# Swapping residues in an antibody Fv against a bacterial acyl carrier protein

The starting design is an antibody Fv set against two helical stretches of an acyl carrier protein from a Flavobacteriales bacterium. Its heavy chain (HC) supplies most of the interface, and its light chain (LC) covers one edge. Every structure and binding effect here comes from computation, with nothing measured.

Target: MNQSNDIVNALQSLMRTFFKQPHLTINTQTTADEINEWDSLNHMNFIHEVELLFDIQFQFVEVMAFENIGQLVKSIQQKV

Starting design: VH: QVQLVQSGGGVVQPGRSLKLSCLASGYTDDILTMNWVKQRPGRGLEWIGRILIHIGLTHYNQDFKDRFTISRDKSKNTLYLQMNSLRPEDTAVYYCARVVLIYIADWGQGTLVTVSS VL: DIQMTQSPSTLSASVGDRVTITCKASENINNYLSWYQQKPGKAPKLLIYGASNLETGVPSRFSGSGSGTDFTLTISSLQPDDFATYYCGQLYGIPGTFGQGTKVEVK

Folding the sequences together gives this model.
């Protein structure tokens, strides 16, 4: 679906800026462990930046349950 | 760096429409959001709205939502502001702007729109 | 909407003066406050982002401070190039909003 890929590209651009990694690439299987500087504190801050970017809010249980980018993308799609 | 070059302004009569353009060049692959900002002569800055370039999602200041539409053409790296039912109070300079996270990093040079009865 | 209130609206100053401009947000915006400079006939230019981070190429005489609702832009020693209008702005909420501006003009 073009929207899903477009959301992945938006997240990639945000992550490059947020994590200061200008060459970072992601796909729906990418996990936080695969990304330098993505720790527990930065997870919550990153999710907040996603909320601001899309003008959405995640439930706390969702935030704690995200395993990969694909799950994040799916939640964004349901909320925009 | 991203360069934003604006066009499409001019003098129009009240009630008419005008479409402004903003061409982005440079390192455009990582542009997330673009904004439009209005500045009346001798006045401050007023946020019109934004678009998330990758998905086309828009958010508007309610004061403009009914008459102004933000769109983009990703293939041309061009942002648009469609302004309908123009009024004398729409006379202003209009800026397109690239946002990094939640602050404006780059501004276009501005486009003057004059609505004269 | 988050209202941004700048003080003062106009400020007369001389080269060498220390200039302080304040900005108050009507609700907590954490550190998501930016300062912009605008000269007549020109687009605004980013000076400070995240309340206190100096944008590349901006002289070190500019500094920003504050968090939450109260923010300050300081020019430690005003230079001729600094006579301009300054705006605070936030994109934390929708709609984004700006202060009404502070014109710094020659005394």
């Amino acid at each position: 679906m073009n929207q899903s890929n477009d959301i992945v590209n938006a997240l990639q651009s945000l992550m490059r800026t947020f994590f200061k990694q200008p060459h970072l690439t992601i796909n729906t299987q990418t996990t936080a462990d695969e990304i330098n500087e993505w720790d527990s504190l930065n997870h919550m801050n990153f999710i907040h930046e996603v909320e601001l970017l899309f003008d959405i809010q995640f439930q706390f249980v969702e935030v704690m349950a995200f395993e990969n980018i694909g799950q994040l993308v799916k939640s964004i799609q349901q909320k925009v | 760096q991203v360069q934003l070059v604006q066009s499409g302004g001019g003098v129009v009569q009240p009630g008419r429409s005008l479409k402004l353009s903003c061409l982005a060049s440079g390192y455009t692959d990582d542009i997330l959001t673009m904004n439009w900002v209005k500045q009346r002569p001798g006045r401050g800055l007023e946020w019109i709205g934004r678009i998330l370039i990758h998905i086309g999602l828009t958010h508007y200041n309610q004061d403009f939502k009914d008459r102004f539409t933000i769109s983009r053409d990703k293939s041309k790296n061009t942002l648009y502001l469609q302004m309908n039912s123009l009024r004398p109070e729409d006379t202003a300079v209009y800026y397109c702007a690239r946002v990094v996270l939640i602050y404006i990093a780059d501004w276009g040079q501005g486009t003057l729109v004059t609505v004269s009865s | 909407d988050i209202q941004m209130t700048q003080s003062p609206s106009t400020l007369s100053a001389s080269v060498g003066d220390r200039v302080t401009i304040t900005c108050k947000a009507s609700e907590n915006i954490n550190n998501y406050l930016s300062w912009y400079q605008q000269k007549p006939g020109k687009a605004p230019k980013l000076l400070i982002y995240g309340a206190s981070n100096l944008e590349t190429g901006v002289p070190s005489r500019f500094s920003g401070s504050g968090s939450g609702t109260d923010f300050t832009l300081t020019i430690s020693s005003l230079q001729p190039d600094d006579f301009a209008t300054y705006y605070c702005g936030q994109l934390y909420g929708i709609p984004g909003t700006f202060g009404q501006g502070t014109k710094v003009e020659v005394k």

Numbering runs sequentially along each chain, with no antibody scheme. Binder residues carry HC or LC, and unprefixed residues belong to the target. CDR-H1 lies along the helix bearing Ala10, Ser13 and Arg16. CDR-H2 reaches from Asp6 across to Leu53 and Phe54, while CDR-H3 and the LC gather around Leu52. Each design makes one swap in the parent, meaning the best design so far.

## HC D30L

HC Asp30, in CDR-H1, hydrogen-bonds to Ser13 and forms a salt bridge with Arg16. Swapped into the parent, D30L is predicted to impair binding. The leucine finds no lasting partner, and HC Leu32 also loses Ser13. Leucine is close to aspartate in size, so the missing charge and hydrogen bonding are the likely cause.

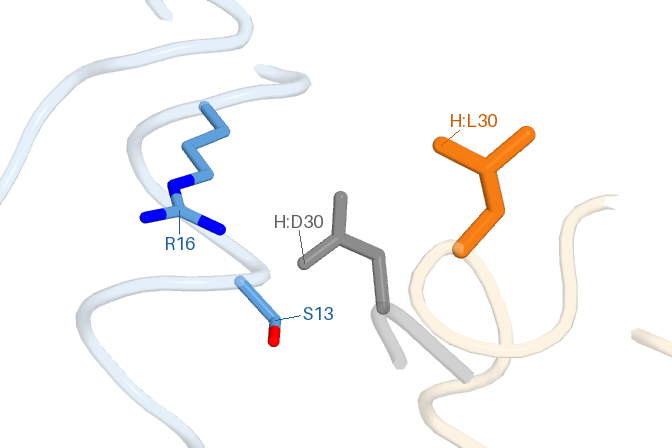
HC D30L near Ser13 and Arg16, with the old side chain gray, the new one orange and target residues blue. In every panel, a dashed line is a polar contact in that particular model; the text follows the consensus of the predictions, so the two can differ.

## LC Y92N

LC Tyr92, in CDR-L3, rests against His48 and Leu52. With Y92N, the design likely ranks below the parent as a binder. Asparagine only grazes Leu52, and HC Leu32 again loses Ser13. A short amide probably cannot cover the surface that the ring does.

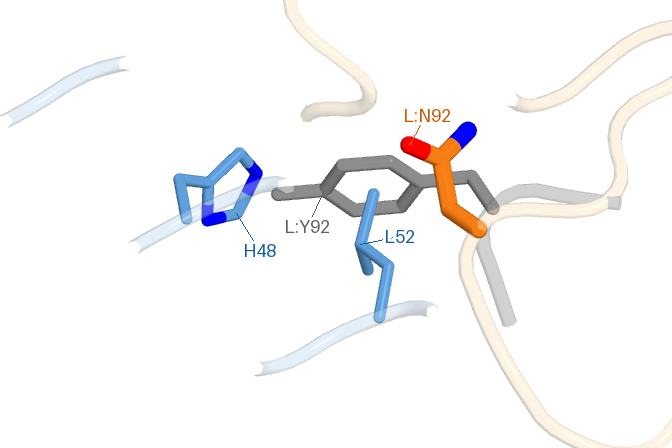
LC Y92N beside His48 and Leu52.

## HC T33S

HC Thr33, in CDR-H1, just brushes Leu53. Predicted engagement of the target stays about the same with T33S. Serine makes no consistent contact. The HC Asp29 backbone gains a hydrogen bond to Ser13, while the Arg16 salt bridge, the HC Leu32 contact with Ala10 and the LC Tyr92 contact with His48 drop out. Threonine's methyl apparently contributes little.

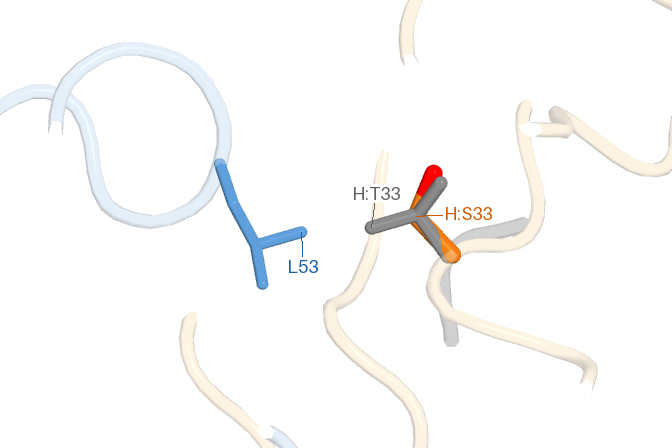
HC T33S next to Leu53.

## HC I55K

HC Ile55, in CDR-H2, nestles against Asp6, Ile7 and Phe54. Modelled binding after I55K is far worse than the parent's. The complex no longer settles into a reliable pose, so there are no new contacts to read. Pushing a charge against Ile7 and Phe54 plausibly costs more than nearby Asp6 can repay.

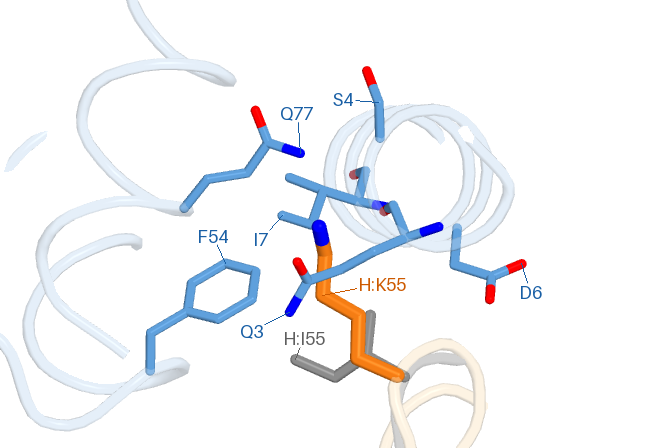
HC I55K laid onto the parent's pose, among Gln3, Ser4, Asp6, Ile7, Phe54 and Gln77.

## LC Y32E

LC Tyr32, in CDR-L1, hydrogen-bonds to Glu49 and leans on Leu52. Putting Y32E into the parent weakens predicted binding. The glutamate sits close to Glu49, and LC Tyr92 loses Leu52, although HC Leu57 picks up Phe54. Repulsion between the acids probably adds to the cost of losing the ring.

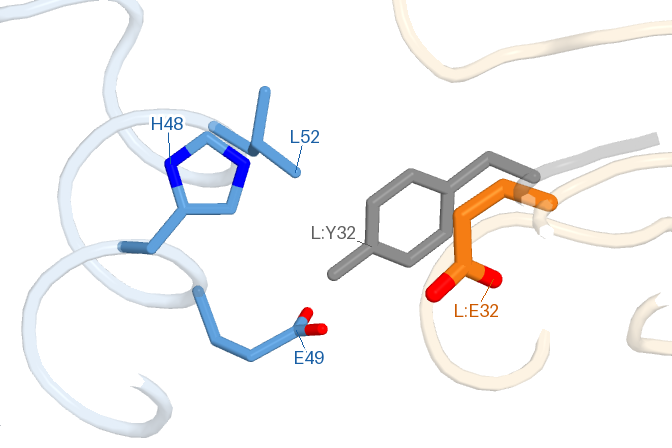
LC Y32E near His48, Glu49 and Leu52.

## HC R50Y

HC Arg50, in CDR-H2, hydrogen-bonds to the backbone of Leu52 and Leu53. With R50Y, the design likely ranks far below the parent. No trustworthy pose emerges. Carbonyls near the end of a helix often lack partners and suit arginine's several donors, an arrangement that a rigid tyrosine presumably cannot copy.

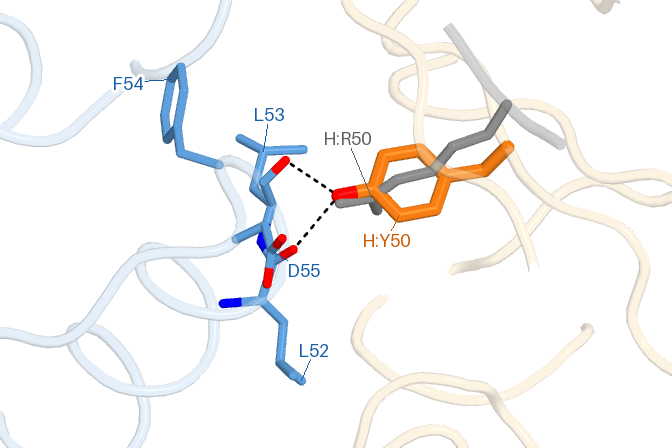
HC R50Y beside Leu52, Leu53, Phe54 and Asp55.

## HC T33L

HC Thr33 has only its glancing contact with Leu53. Engagement of the target is predicted to strengthen with T33L. The leucine sits firmly against Leu53, and HC Leu101 trades Thr17 for Glu49, Leu52 and Leu53. HC Ile102 loses Leu52, and LC Tyr32 loses its hydrogen bond to Glu49. A longer nonpolar side chain seems to fill space that threonine and serine leave open. This design becomes the parent.

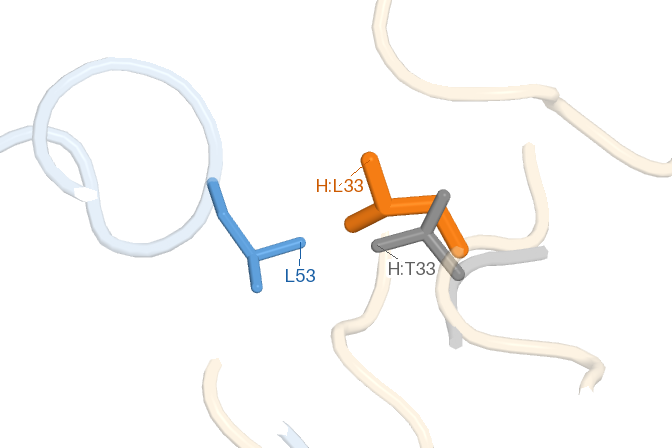
HC T33L next to Leu53.

## LC Y32L

In the new parent, LC Tyr32 merely skims His48. Computed binding after Y32L is much worse than the parent's. Leucine holds no stable contact with the target. So small a contact change does not explain the drop, though the ring may help support neighbouring loops.

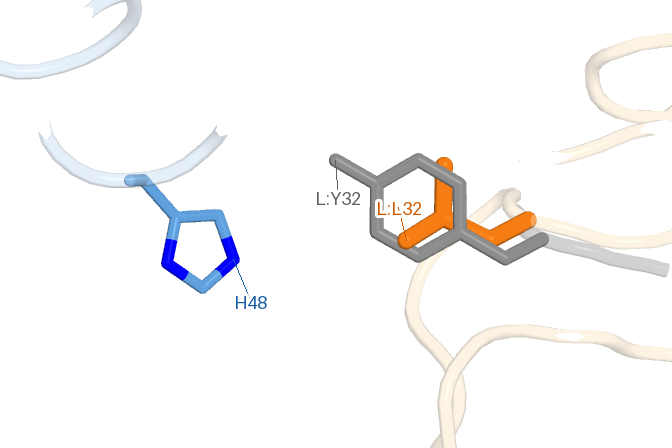
LC Y32L near His48.

## LC I94S

LC Ile94, in CDR-L3, lies against Asp55. Swapped into the parent, I94S is predicted to impair binding severely. Serine does not keep that contact. HC Ile55 also loses Ile7, HC Leu57 loses Val80, and HC Leu101 gives up Glu49 while regaining Thr17. Changes this widespread suggest that isoleucine's bulk helps seat the whole Fv.

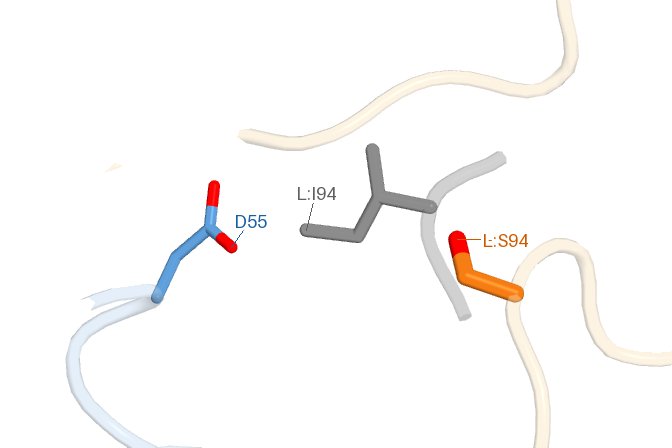
LC I94S beside Asp55.

## HC L32V

HC Leu32, in CDR-H1, bridges the helices by touching Ala10, Ser13, Leu14 and Leu53. With L32V, the design likely ranks alongside the parent. Valine keeps only Ser13 and Leu53, and HC Ile55 loses Ile7. Meanwhile HC Leu101 shifts from Leu52 and Leu53 to Thr17 and Phe18, and the HC Asp29 backbone bonds to Ser13. These gains may offset the shorter reach, but the parent keeps its leucine.

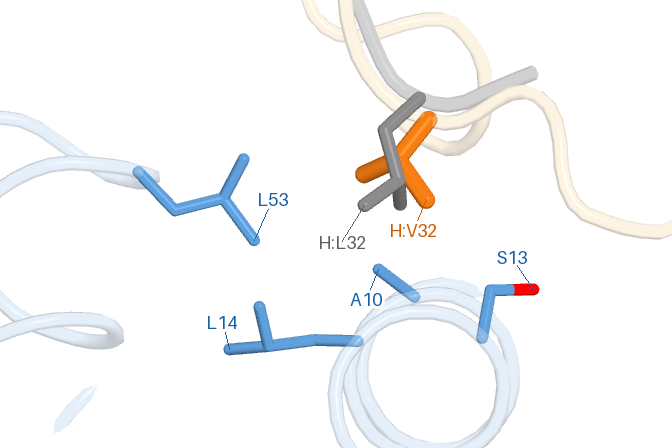
HC L32V among Ala10, Ser13, Leu14 and Leu53.

## HC I55K on the T33L parent

HC Ile55 still contacts Asp6, Ile7 and Phe54 in this background. Predicted engagement falls sharply with I55K. Once again the complex has no dependable pose. The added packing at HC Leu33 apparently cannot make up for a charge in this largely nonpolar spot.

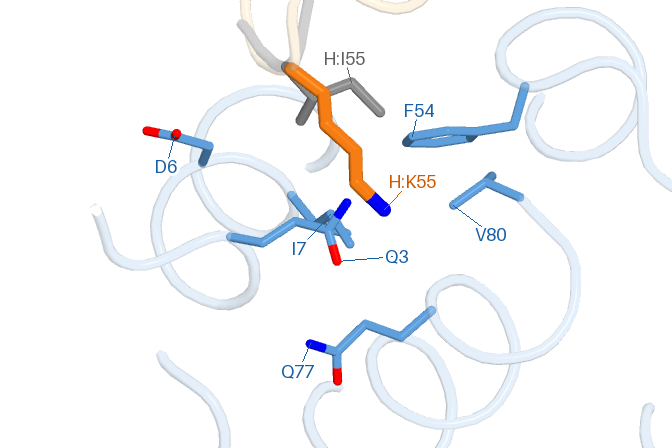
HC I55K laid onto the T33L parent's pose, among Gln3, Asp6, Ile7, Phe54, Gln77 and Val80.

## HC L57Y

HC Leu57, in CDR-H2, sits against Phe54 and Val80. Binding after L57Y is expected to be far worse than the parent's. Tyrosine keeps Val80 and hydrogen-bonds to Gln3, and HC His54 gains a hydrogen bond to Ser13, but the Phe54 contact disappears. The ring may fit this corner poorly, and the new hydrogen bonds evidently do not compensate.

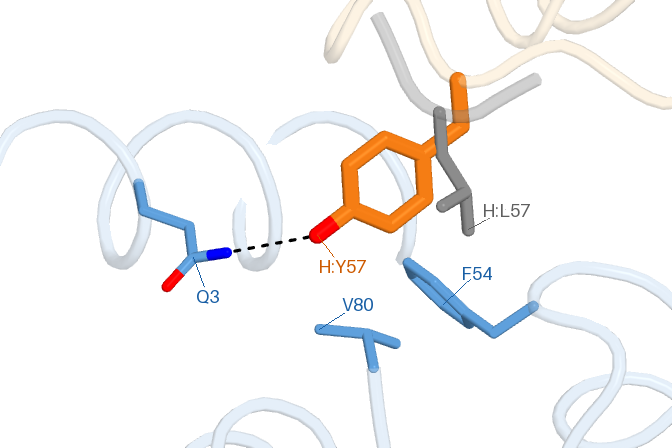
HC L57Y near Gln3, Phe54 and Val80.

## HC H54Q

HC His54, in CDR-H2, lies over Asn9 and Ala10. Introducing H54Q into the parent boosts predicted binding. Glutamine touches the same residues, while HC Leu101 returns to Thr17 and leaves Glu49, Leu52 and Leu53. The contacts offer no clear explanation, though a flexible amide may follow the helix surface more easily than a ring. The swap is carried forward with HC T33L.

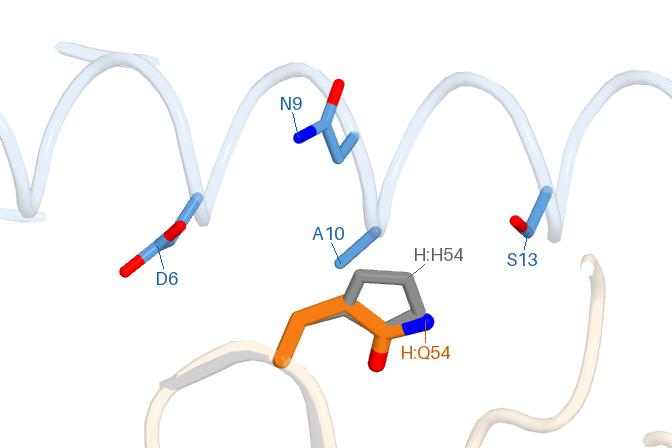
HC H54Q near Asp6, Asn9, Ala10 and Ser13.

## HC D30R

HC Asp30 now both rests against and hydrogen-bonds to Ser13, and it retains the Arg16 salt bridge. With D30R, the design likely ranks below the parent. Arginine finds no regular partner, and HC Leu101 swings from Thr17 back to Glu49, Leu52 and Leu53. As with leucine, losing aspartate's polar contacts probably explains the result, and a positive charge is a poor match for Arg16.

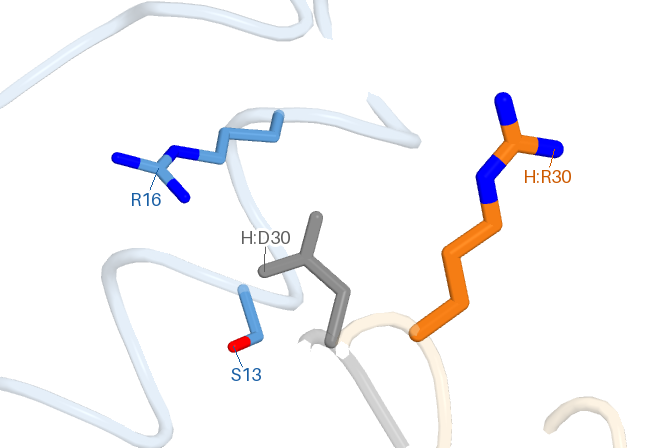
HC D30R near Ser13 and Arg16.

## HC D30G

This swap removes the HC Asp30 side chain, which ties CDR-H1 to Ser13 and Arg16. Modelled engagement of the target wanes with D30G. Glycine makes only faint contact with Ser13. Since nonpolar, positive and minimal replacements all fall short, the aspartate itself appears to be useful.

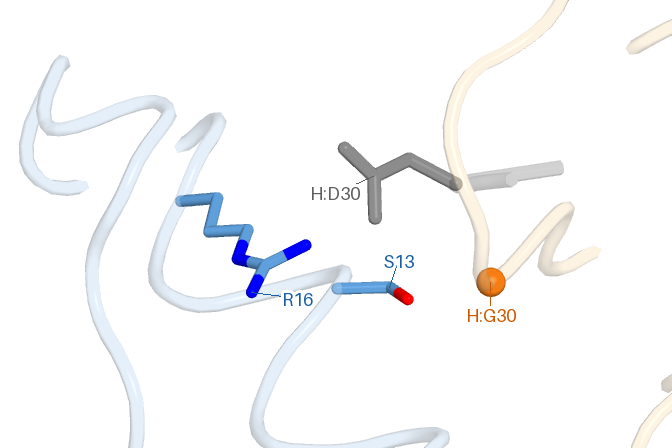
HC D30G near Ser13 and Arg16.

## HC I102M

HC Ile102, in CDR-H3, contacts Leu52 in the current parent. Predicted binding after I102M is better than the parent's. Methionine reaches both Leu52 and Leu53. HC His59 gains a hydrogen bond to Asp55, and HC Leu101 and LC Tyr32 both settle against Glu49, although HC Ile55 loses Ile7. The longer, unbranched side chain probably extends further over the leucine patch. This design takes over as the parent.

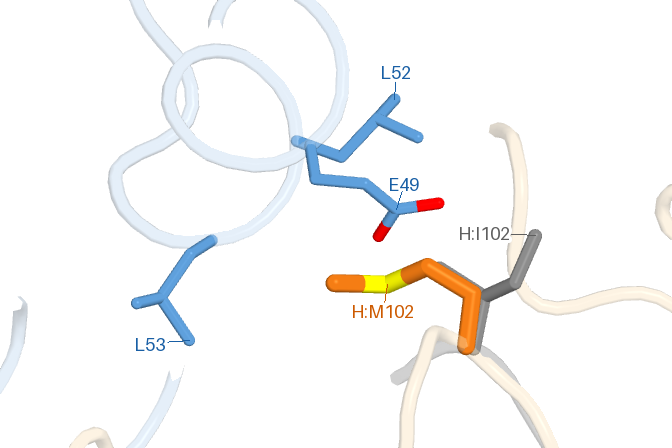
HC I102M beside Glu49, Leu52 and Leu53.

## HC L33K

HC Leu33 presses against Leu53. Swapped into the parent, L33K is predicted to damage binding badly. The variant cannot be placed on the target with any confidence. Serine is tolerated in place of threonine here and leucine is favored, which points to the cost of burying a charge against the leucine patch.

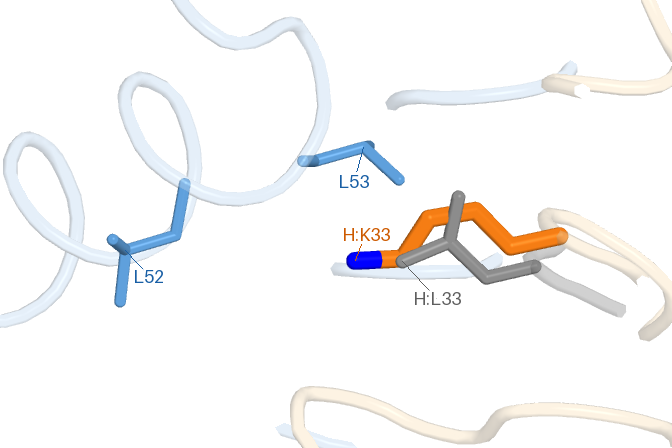
HC L33K near Leu52 and Leu53.

## HC D29A

HC Asp29, in CDR-H1, has only marginal contact with Ser13. With D29A, the design likely ranks level with the parent. Alanine brushes Ser13 just as lightly. Unlike its neighbour HC Asp30, this acid seems to add little to the interface. The parent stays as it is.

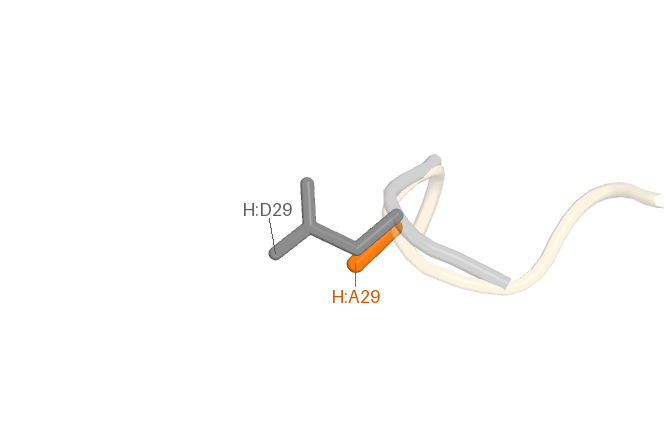
HC D29A, with no target residue close enough to be drawn.

## The resulting design

The best design carries HC T33L+H54Q+I102M with an unchanged LC. It is predicted to bind far better than the starting design, and its interface is modelled with confidence.

Final design: VH: QVQLVQSGGGVVQPGRSLKLSCLASGYTDDILLMNWVKQRPGRGLEWIGRILIQIGLTHYNQDFKDRFTISRDKSKNTLYLQMNSLRPEDTAVYYCARVVLMYIADWGQGTLVTVSS VL: DIQMTQSPSTLSASVGDRVTITCKASENINNYLSWYQQKPGKAPKLLIYGASNLETGVPSRFSGSGSGTDFTLTISSLQPDDFATYYCGQLYGIPGTFGQGTKVEVK

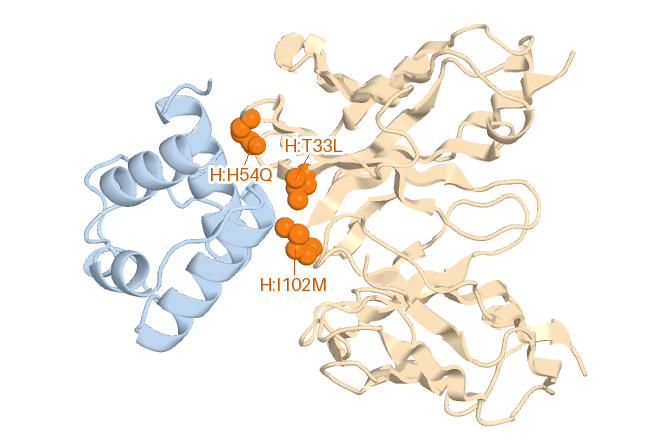
The whole final complex, with the target pale blue, the binder pale orange and the side chains that differ from the start as orange spheres.

## What the predictions favor against this target

The heart of the site is the nonpolar patch of Leu52, Leu53 and Phe54. The predictions favor covering it with aliphatic side chains that have enough reach: HC Leu33 and HC Met102 over the leucines, and HC Ile55 and HC Leu57 against Phe54. HC Leu52 also contacts the patch but is untested, and HC position 32 accepts leucine or valine.

Around that core, the predictions favor HC Arg50 for the backbone of Leu52 and Leu53, HC Asp30 for Ser13 and Arg16, and glutamine over histidine at HC position 54. On the LC side they favor keeping Tyr32 and Tyr92 of that chain near the target's His48, Glu49 and Leu52, with LC Ile94 against Asp55. HC position 29 looks more forgiving, since alanine does as well as aspartate.

The main things to avoid are lysine at HC positions 33 and 55, tyrosine at HC positions 50 and 57, an acid facing Glu49, and smaller replacements for those LC residues. An extra hydrogen bond is not enough to justify a swap, particularly when it comes at the expense of contact with the nonpolar core.